# Reading a nanobody's interface with a bacterial plasmid stabilization protein

The target, a bacterial plasmid stabilization system protein: MVIKYKPKFERELKTIFDFIAKDSLSRAREFRNELIAKIERTAQTPLICRKSINFDDESIRDLIFKSYVIPYAIENGAIYVLGIYKANEWQA

The starting nanobody: QVQLQESGGGLVQAGGSLRLSCAASGRTFSINSIGWFRQAPGKEREFVAAILLSFGFSKYVDSVKGRFTISRDNSKNTVYLEMNSLKPEDTAVYYCGAVVSKPISLHNPKKFDYWGQGTQVTVSS

The two are predicted to dock like this:
């Protein structure tokens, strides 16, 4: 299934990446690579993740990765990666 | 605490275009999504399109995909519905609604917290 990354996700990922990179660029790259790989695997079976707790819509799901939540929408034969946040820090 | 005002409705011939506006006022910072619904005489209010404001993600009912576009103007607290290739079947009163509650809904009218008064769209053959 085609994957489309929304600008909000890209901005939020960059913020997380930059935070990790202050300690270790290598760990920041590993985090990003592992995350992208998990998103790509999820796109193969997009309904396997639970319905997003922040949306009243069955087509919006939450992917959990380490301590982060990645909401994505299934629409028009694609997944739209909407954002990424720590579980207790969601901002709509 | 949120007021919505629709505008832009009118009479148009089939194949024509209209742009509806939904202007929000009041506690607009609390709005999570804005949706357009329509109601024809003798029918229930039905979902047309909605936008997740922070995410820029939009959803449409199948019958309007490719013809209608929902968008927002960040500086004016206004959401638009551009309606192209209009058909007589699109004739209805169009309402905008806003969701401030969580979980955020896109298409369930029972989950929308505030509504405008509606604007009539009439498409003649």
């Amino acid at each position: 299934m085609v994957i489309k990354y929304k600008p909000k996700f890209e901005r939020e990922l960059k913020t997380i990446f930059d935070f990790i990179a202050k300690d270790s660029l290598s760990r920041a790259r590993e985090f990003r690579n592992e995350l992208i790989a998990k998103i790509e695997r999820t796109a193969q079976t997009p309904l396997i993740c639970r319905k997003s707790i922040n949306f009243d819509d069955e087509s919006i799901r939450d992917l959990i990765f380490k301590s982060y939540v990645i909401p994505y929408a299934i629409e028009n034969g694609a997944i739209y990666v909407l954002g990424i946040y720590k579980a207790n820090e969601w901002q709509a | 605490q949120v007021q919505l005002q629709e505008s832009g409705g009118g009479l148009v011939q089939a194949g024509g275009s209209l742009r509806l506006s939904c202007a929000a006022s009041g506690r607009t910072f609390s709005i999570n999504s804005i949706g357009w619904f329509r109601q024809a005489p003798g029918k229930e209010r039905e979902f047309v399109a909605a936008i997740l404001l922070s995410f820029g993600f939009s959803k449409y009912v199948d019958s309007v995909k490719g013809r209608f576009t929902i968008s927002r103007d960040n500086s004016k607290n206004t959401v638009y519905l551009e309606m192209n290739s209009l058909k007589p079947e699109d004739t209805a009163v169009y309402y905008c609604g806003a969701v401030v509650s969580k979980p955020i809904s896109l298409h369930n009218p029972k989950k929308f917290d505030y509504w405008g008064q509606g604007t009539q769209v009439t498409v003649s053959s």

The site includes the target's K6 and K8, a loop from N54 to S59, a strand surface around A73, E75 and Y80, and the C-terminal tail ending at A92. The nanobody meets it mainly with CDR2 and CDR3. Numbering runs sequentially along each chain, without an antibody scheme, and substitutions are always in the nanobody.

The structures and binding changes here are all computational predictions, not observations. Each candidate is built from the best design so far and compared with it.

## CDR2 and CDR3 around the target's loop and tail

Q: What does G56→L + L106→M do?

A: This candidate is more likely to bind, by the model, and becomes the best design so far. CDR2 position 56 keeps its backbone hydrogen bond to target K6, and CDR3 position 106 still only grazes the target. Nanobody K111 loses its packing against target D56. These contacts don't explain the gain.

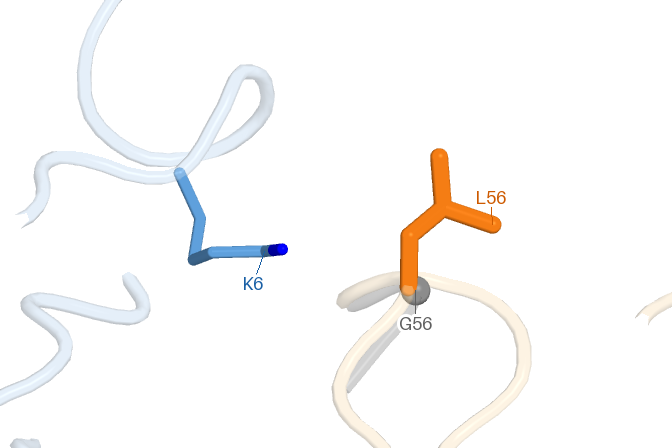
G56→L beside target K6, with the old side chain gray, the new one orange and target residues blue. In every panel, a dashed line is a polar contact in that particular model; a bond that most other predictions lack is treated as absent in the text.

Q: How does S54→M + K111→R fare?

A: The model finds it far less likely to bind. Methionine trades serine's hydrogen bond to the target's A92 backbone for packing against K8 and A92, while R111 forms a salt bridge with target D56. Nanobody F55 loses touch with target F55 and A92, suggesting that the longer side chain displaces its neighbor.

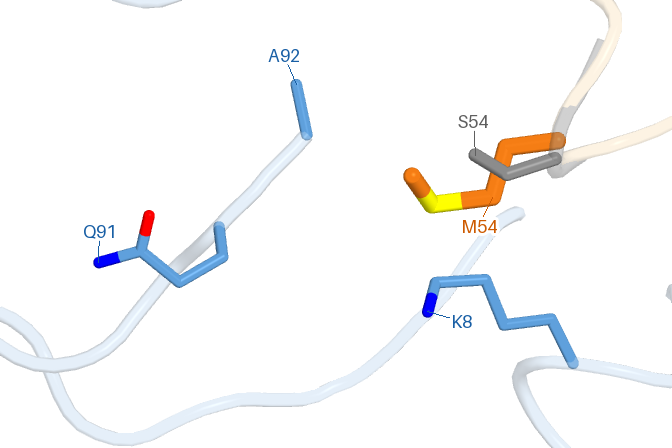
S54→M with target K8, Q91 and A92.

Q: What about F55→V + K102→R?

A: It is about as likely to bind, by the model, so neither substitution is kept. Valine gives up contact with target F55 but reaches K6 and forms a backbone hydrogen bond with A92. Arginine hydrogen-bonds to target N54 and the W90 backbone, and pairs with E89. Meanwhile, nanobody S54 switches its hydrogen bond from target A92 to K8, so gains and losses may cancel.

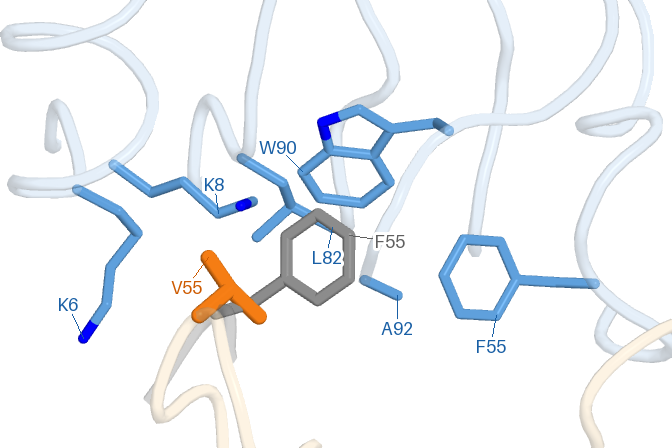
F55→V among target K6, K8, F55, L82, W90 and A92.

Q: What follows from L52→P + F55→Y + I104→S?

A: Binding becomes far less likely, and the model cannot place the nanobody reliably. All three original side chains rested against target F55. Proline constrains the backbone, tyrosine adds a hydroxyl and serine removes hydrophobic bulk, so any of them could disturb that cluster.

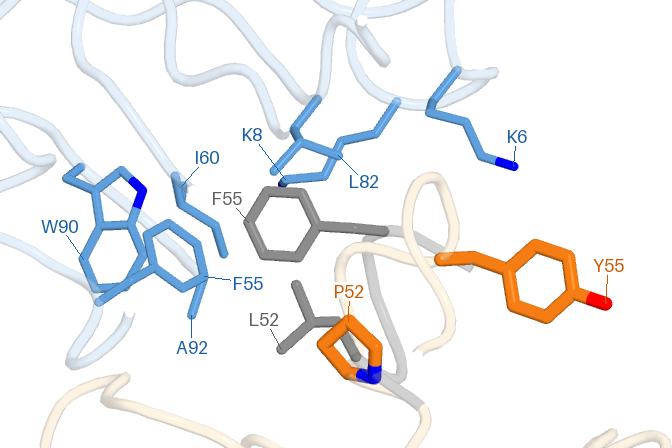
F55→Y and L52→P laid onto the earlier design's pose, near target K8, F55, L82 and W90.

Q: And P103→T + I104→L in CDR3?

A: By the model, this pair is far less likely to bind. Leucine retains isoleucine's backbone hydrogen bonds with target N54 and D56, but threonine merely brushes the loop that proline lay against. Proline's rigid ring may matter more than the contacts gained elsewhere.

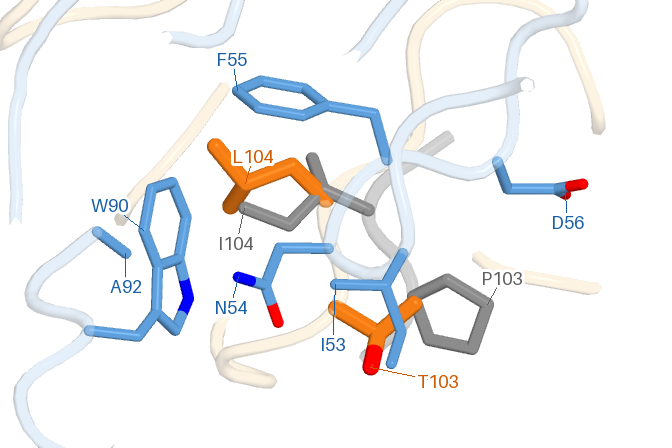
I104→L and P103→T beside target N54, F55, D56 and W90.

Q: Where does S54→E + N108→F lead?

A: It is far less likely to bind, by the model, with no dependable structure. Serine hydrogen-bonded to the target's terminal A92, where glutamate would bring both bulk and a possibly unwelcome negative charge. Nanobody N108 only skimmed target D56, though phenylalanine there could also contribute.

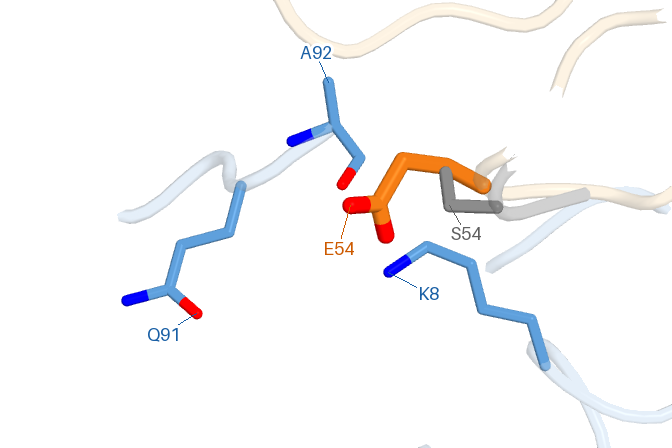
S54→E laid onto the earlier design's pose, with target K8, Q91 and A92.

## The strand surface and the loop's acidic residues

Q: What happens with F57→V + P103→E?

A: The model rates binding far less likely and settles on no clear arrangement. Nanobody F57 covered target A73, E75, Y80 and L82, a surface probably too broad for valine. Glutamate also replaces proline right beside target D56, inviting repulsion.

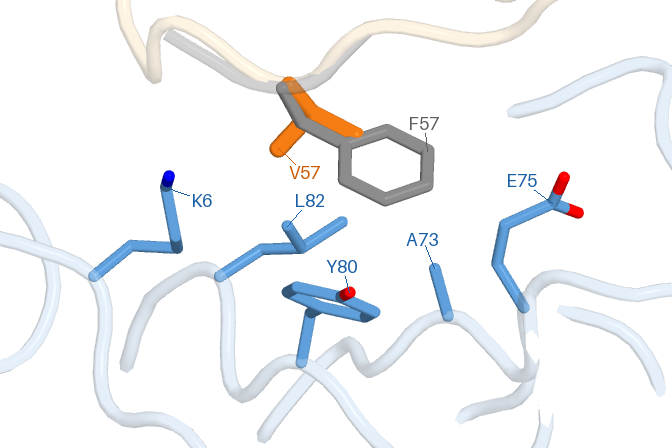
F57→V laid onto the earlier design's pose, facing target A73, E75, Y80 and L82.

Q: How about L56→G + K102→R + M106→R?

A: This one is less likely to bind, by the model. R106 forms salt bridges with target D57 and E75, and R102 hydrogen-bonds to target N54 and W90. However, glycine loses the backbone bond to target K6, and nanobody K59 loses its contacts with target S59 and E75. The new R106 may be competing with K59 for the same acidic patch.

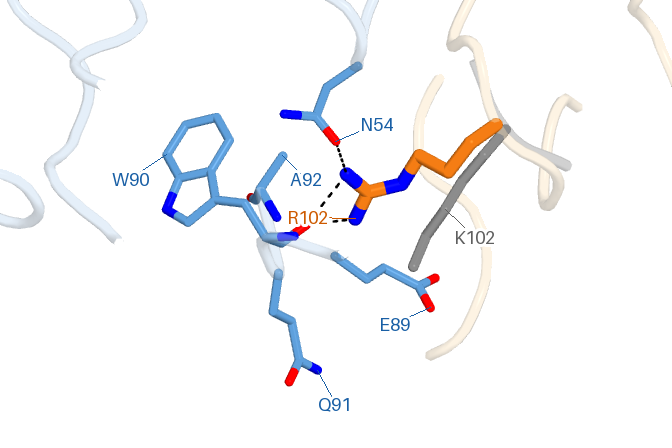
K102→R near target N54, E89 and W90.

## The target's tail and its surroundings

Q: What comes of S54→A + F55→V + K102→R?

A: The model makes it more likely to bind, and all three substitutions are carried forward. A54 and V55 each form a backbone hydrogen bond with target A92, while R102 engages target N54, E89 and W90. The latter two substitutions made no appreciable difference without S54→A, so alanine supplies the edge in this setting. Tucked against target K8, Q91 and A92, its small side chain probably lets the backbones pair closely.

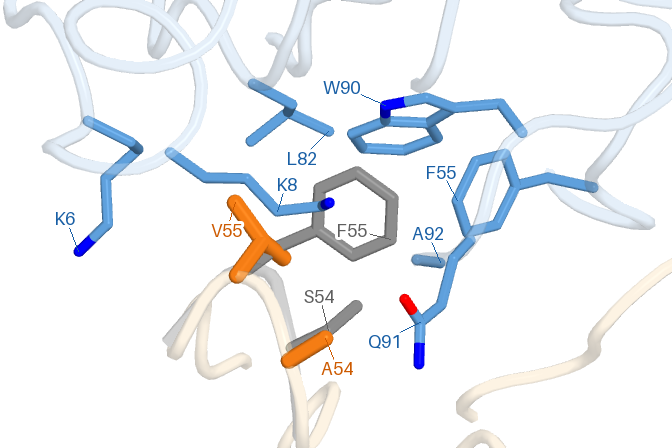
F55→V and S54→A with target K6, K8, W90, Q91 and A92.

Q: What is the effect of F57→V + H107→Y?

A: Binding is far less likely, by the model, and the docking is uncertain. Tyrosine replaces a histidine that leaned on target D57. This is another setback involving valine at nanobody position 57, now with a different companion, which points toward the lost ring over target A73, E75, Y80 and L82.

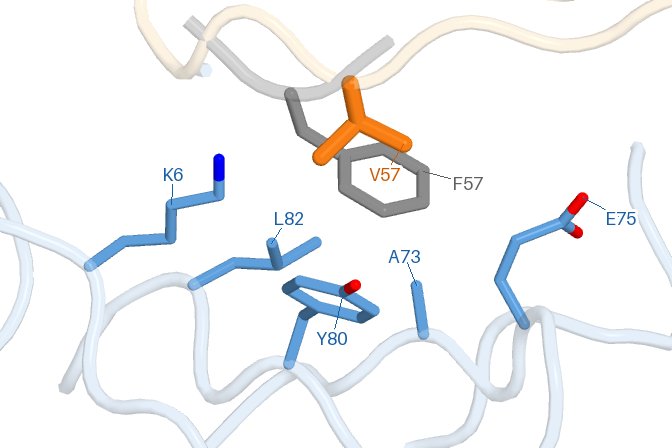
F57→V opposite target A73, E75, Y80 and L82.

Q: Does V55→T + P103→E change the picture?

A: The candidate is far less likely to bind, by the model, which offers no trustworthy complex. Threonine resembles valine in shape but brings a hydroxyl toward the target's hydrophobic L82 and W90. Glutamate again removes the proline beside target F55 and D56. Either could be responsible.

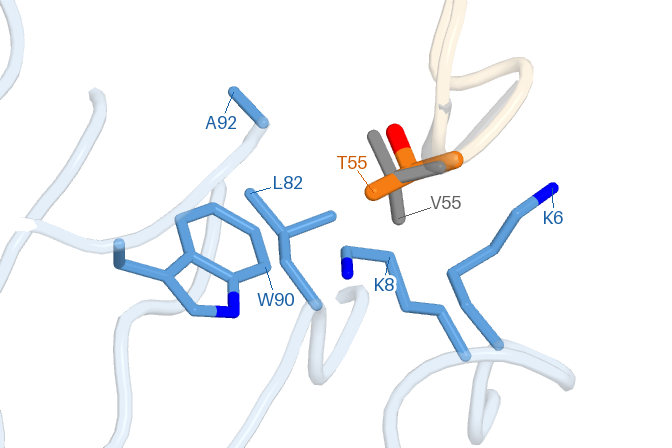
V55→T laid onto the earlier design's pose, among target K6, K8, L82, W90 and A92.

## The target's K6, K8 and F55

Q: How does L56→D + P103→H turn out?

A: The model judges it far less likely to bind and cannot position it convincingly. Aspartate might seem a good match for target K6, but leucine's bond there came from its backbone. Histidine need not be charged, so losing proline's shape against target F55 and D56 could be a problem in itself.

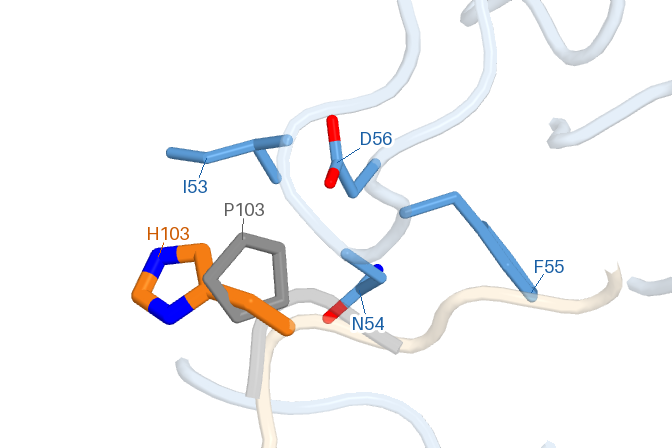
P103→H laid onto the earlier design's pose, beside target I53, N54, F55 and D56.

Q: What does A54→Q + S105→R bring?

A: By the model, binding is far less likely, and the orientation is unresolved. Nanobody S105 hardly met target D56, whereas A54 sat close against target K8, Q91 and A92. Glutamine echoes the results with methionine and glutamate, suggesting little room at position 54.

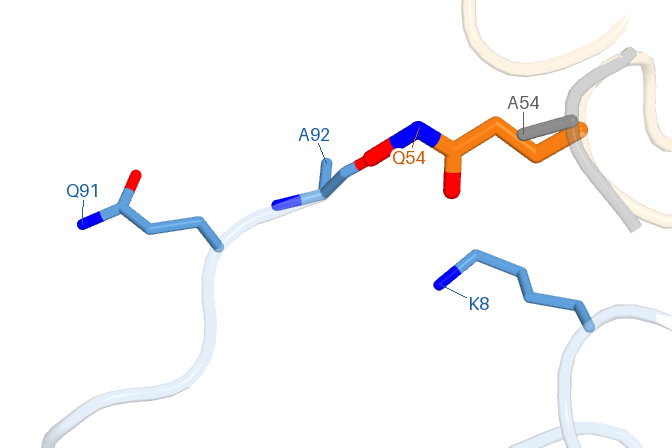
A54→Q with target K8, Q91 and A92.

Q: And L52→F + I104→Y + N108→D?

A: This combination is far less likely to bind, by the model, and yields no reliable complex. Aromatic rings replace the leucine and isoleucine that flanked target F55, possibly crowding it. Aspartate also adds negative charge near target D56.

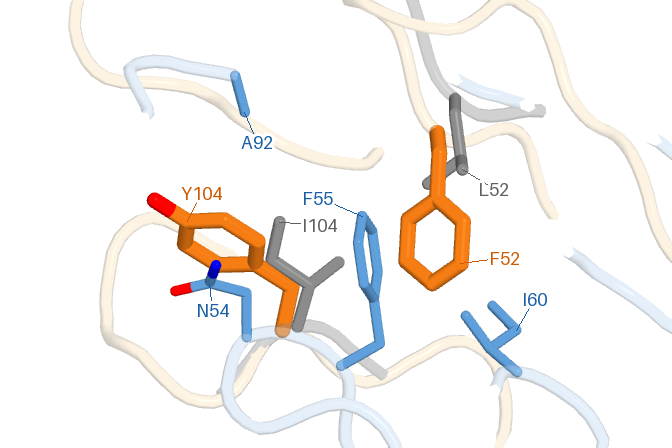
I104→Y and L52→F near target N54, F55, I60 and A92.

## The rim and the CDR2 loop

Q: What does F29→S + L53→W do?

A: It is more likely to bind, by the model, and becomes the best design so far. In CDR1, serine grazes target Q91, where phenylalanine made no lasting contact. Tryptophan, like leucine before it, only brushes target A92. Nanobody V55 gains packing against that residue, while H107 loses target D57. These small shifts leave the gain largely unexplained.

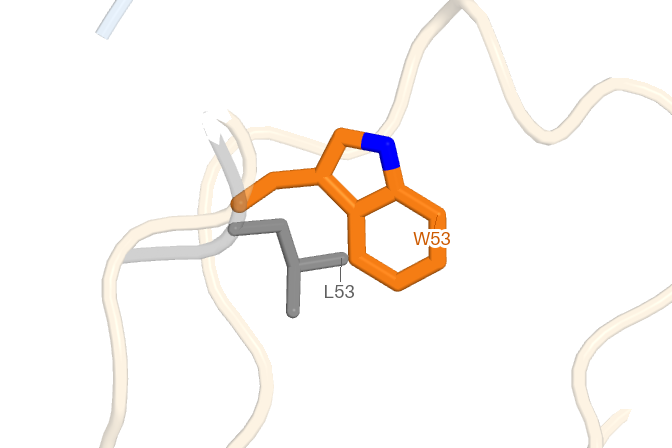
L53→W, with no target residue close enough to be drawn.

Q: How does L52→A + V55→L compare?

A: The model considers it far less likely to bind. Alanine no longer reaches target F55. Leucine at position 55 does, but both it and nanobody A54 lose their backbone bonds with target A92. Making the contact from a different position apparently cannot compensate for loosening the tail.

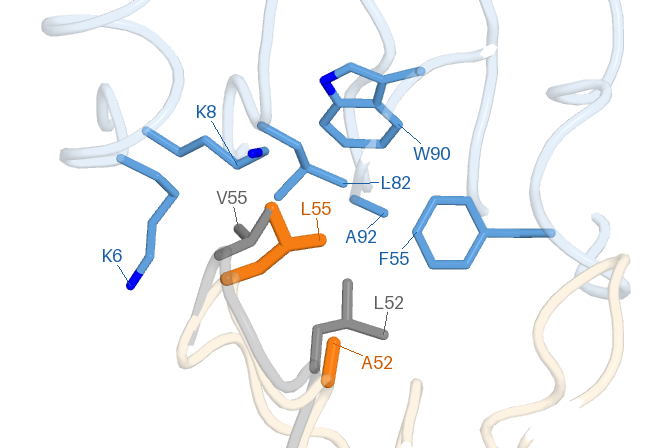
V55→L and L52→A among target K8, F55, L82, W90 and A92.

Q: What about W53→N + L56→Y + F57→L?

A: Binding is far less likely, by the model. Tyrosine preserves the backbone bond to target K6, but asparagine loses tryptophan's faint contact, and leucine holds only target Y80 out of the surface phenylalanine covered. The backbone bonds from nanobody A54 and V55 to target A92 also disappear, suggesting that CDR2 sits differently.

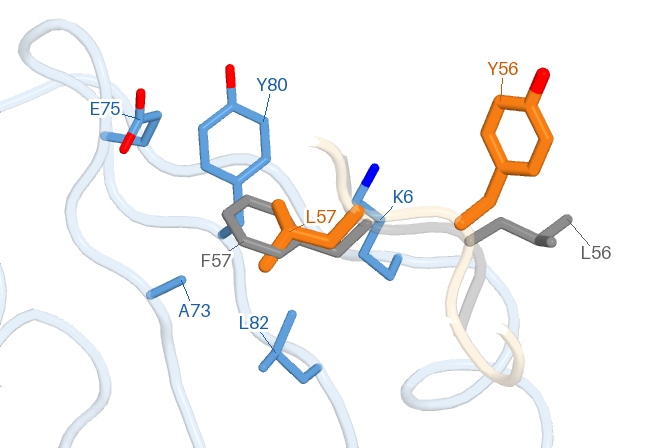
F57→L and L56→Y with target K6, A73, E75, Y80 and L82.

Q: What results from W53→I + V55→Y + R102→E?

A: It is far less likely to bind, by the model, with no credible placement. Isoleucine replaces a peripheral tryptophan, and tyrosine may not fit where valine nestled against target L82 and W90. Glutamate turns arginine's salt bridge with target E89 into a likely repulsion.

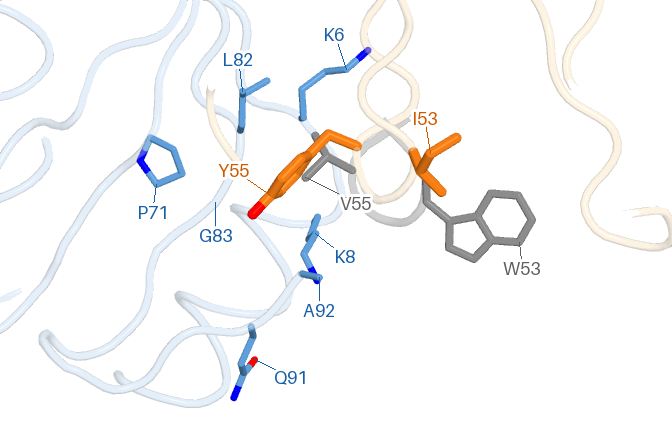
V55→Y and W53→I near target K6, K8, L82 and A92.

## What this target wants

The best design overall carries F29→S + L53→W + S54→A + F55→V + G56→L + K102→R + L106→M. By the model, it is far more likely to bind than the starting nanobody, and its interface is predicted with confidence.

Its sequence: QVQLQESGGGLVQAGGSLRLSCAASGRTSSINSIGWFRQAPGKEREFVAAILWAVLFSKYVDSVKGRFTISRDNSKNTVYLEMNSLKPEDTAVYYCGAVVSRPISMHNPKKFDYWGQGTQVTVSS

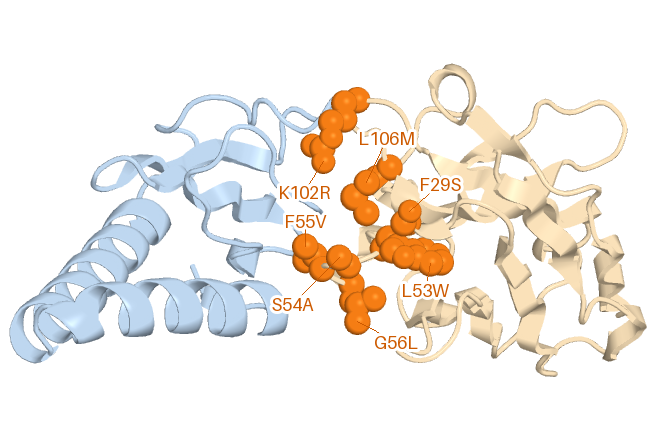
The whole final complex, with the target pale blue, the nanobody pale orange and side chains that differ from the start shown as orange spheres.

Substitutions came in groups, so most lessons about single positions are inferences. In CDR2, the predictions favor small A54 and compact, hydrophobic V55, whose backbones pair with target A92. They also favor L52 against target F55, a backbone bond from position 56 to target K6, and aromatic F57 across the strand surface.

In CDR3, they favor P103 and I104 along the target's N54–D56 loop, and positive R102 near target E89. Nanobody K59 and K65, never varied, form salt bridges with target D57 and E75 respectively, and K111 pairs with target D56.

The predictions argue against long side chains at nanobody position 54, hydroxyl-bearing ones or leucine at 55, shrinking F57, and replacing L52, P103 or I104. Acidic residues facing target D56 or E89 also look unpromising. Above all, they favor preserving the close fit and backbone pairing over adding salt bridges at their expense.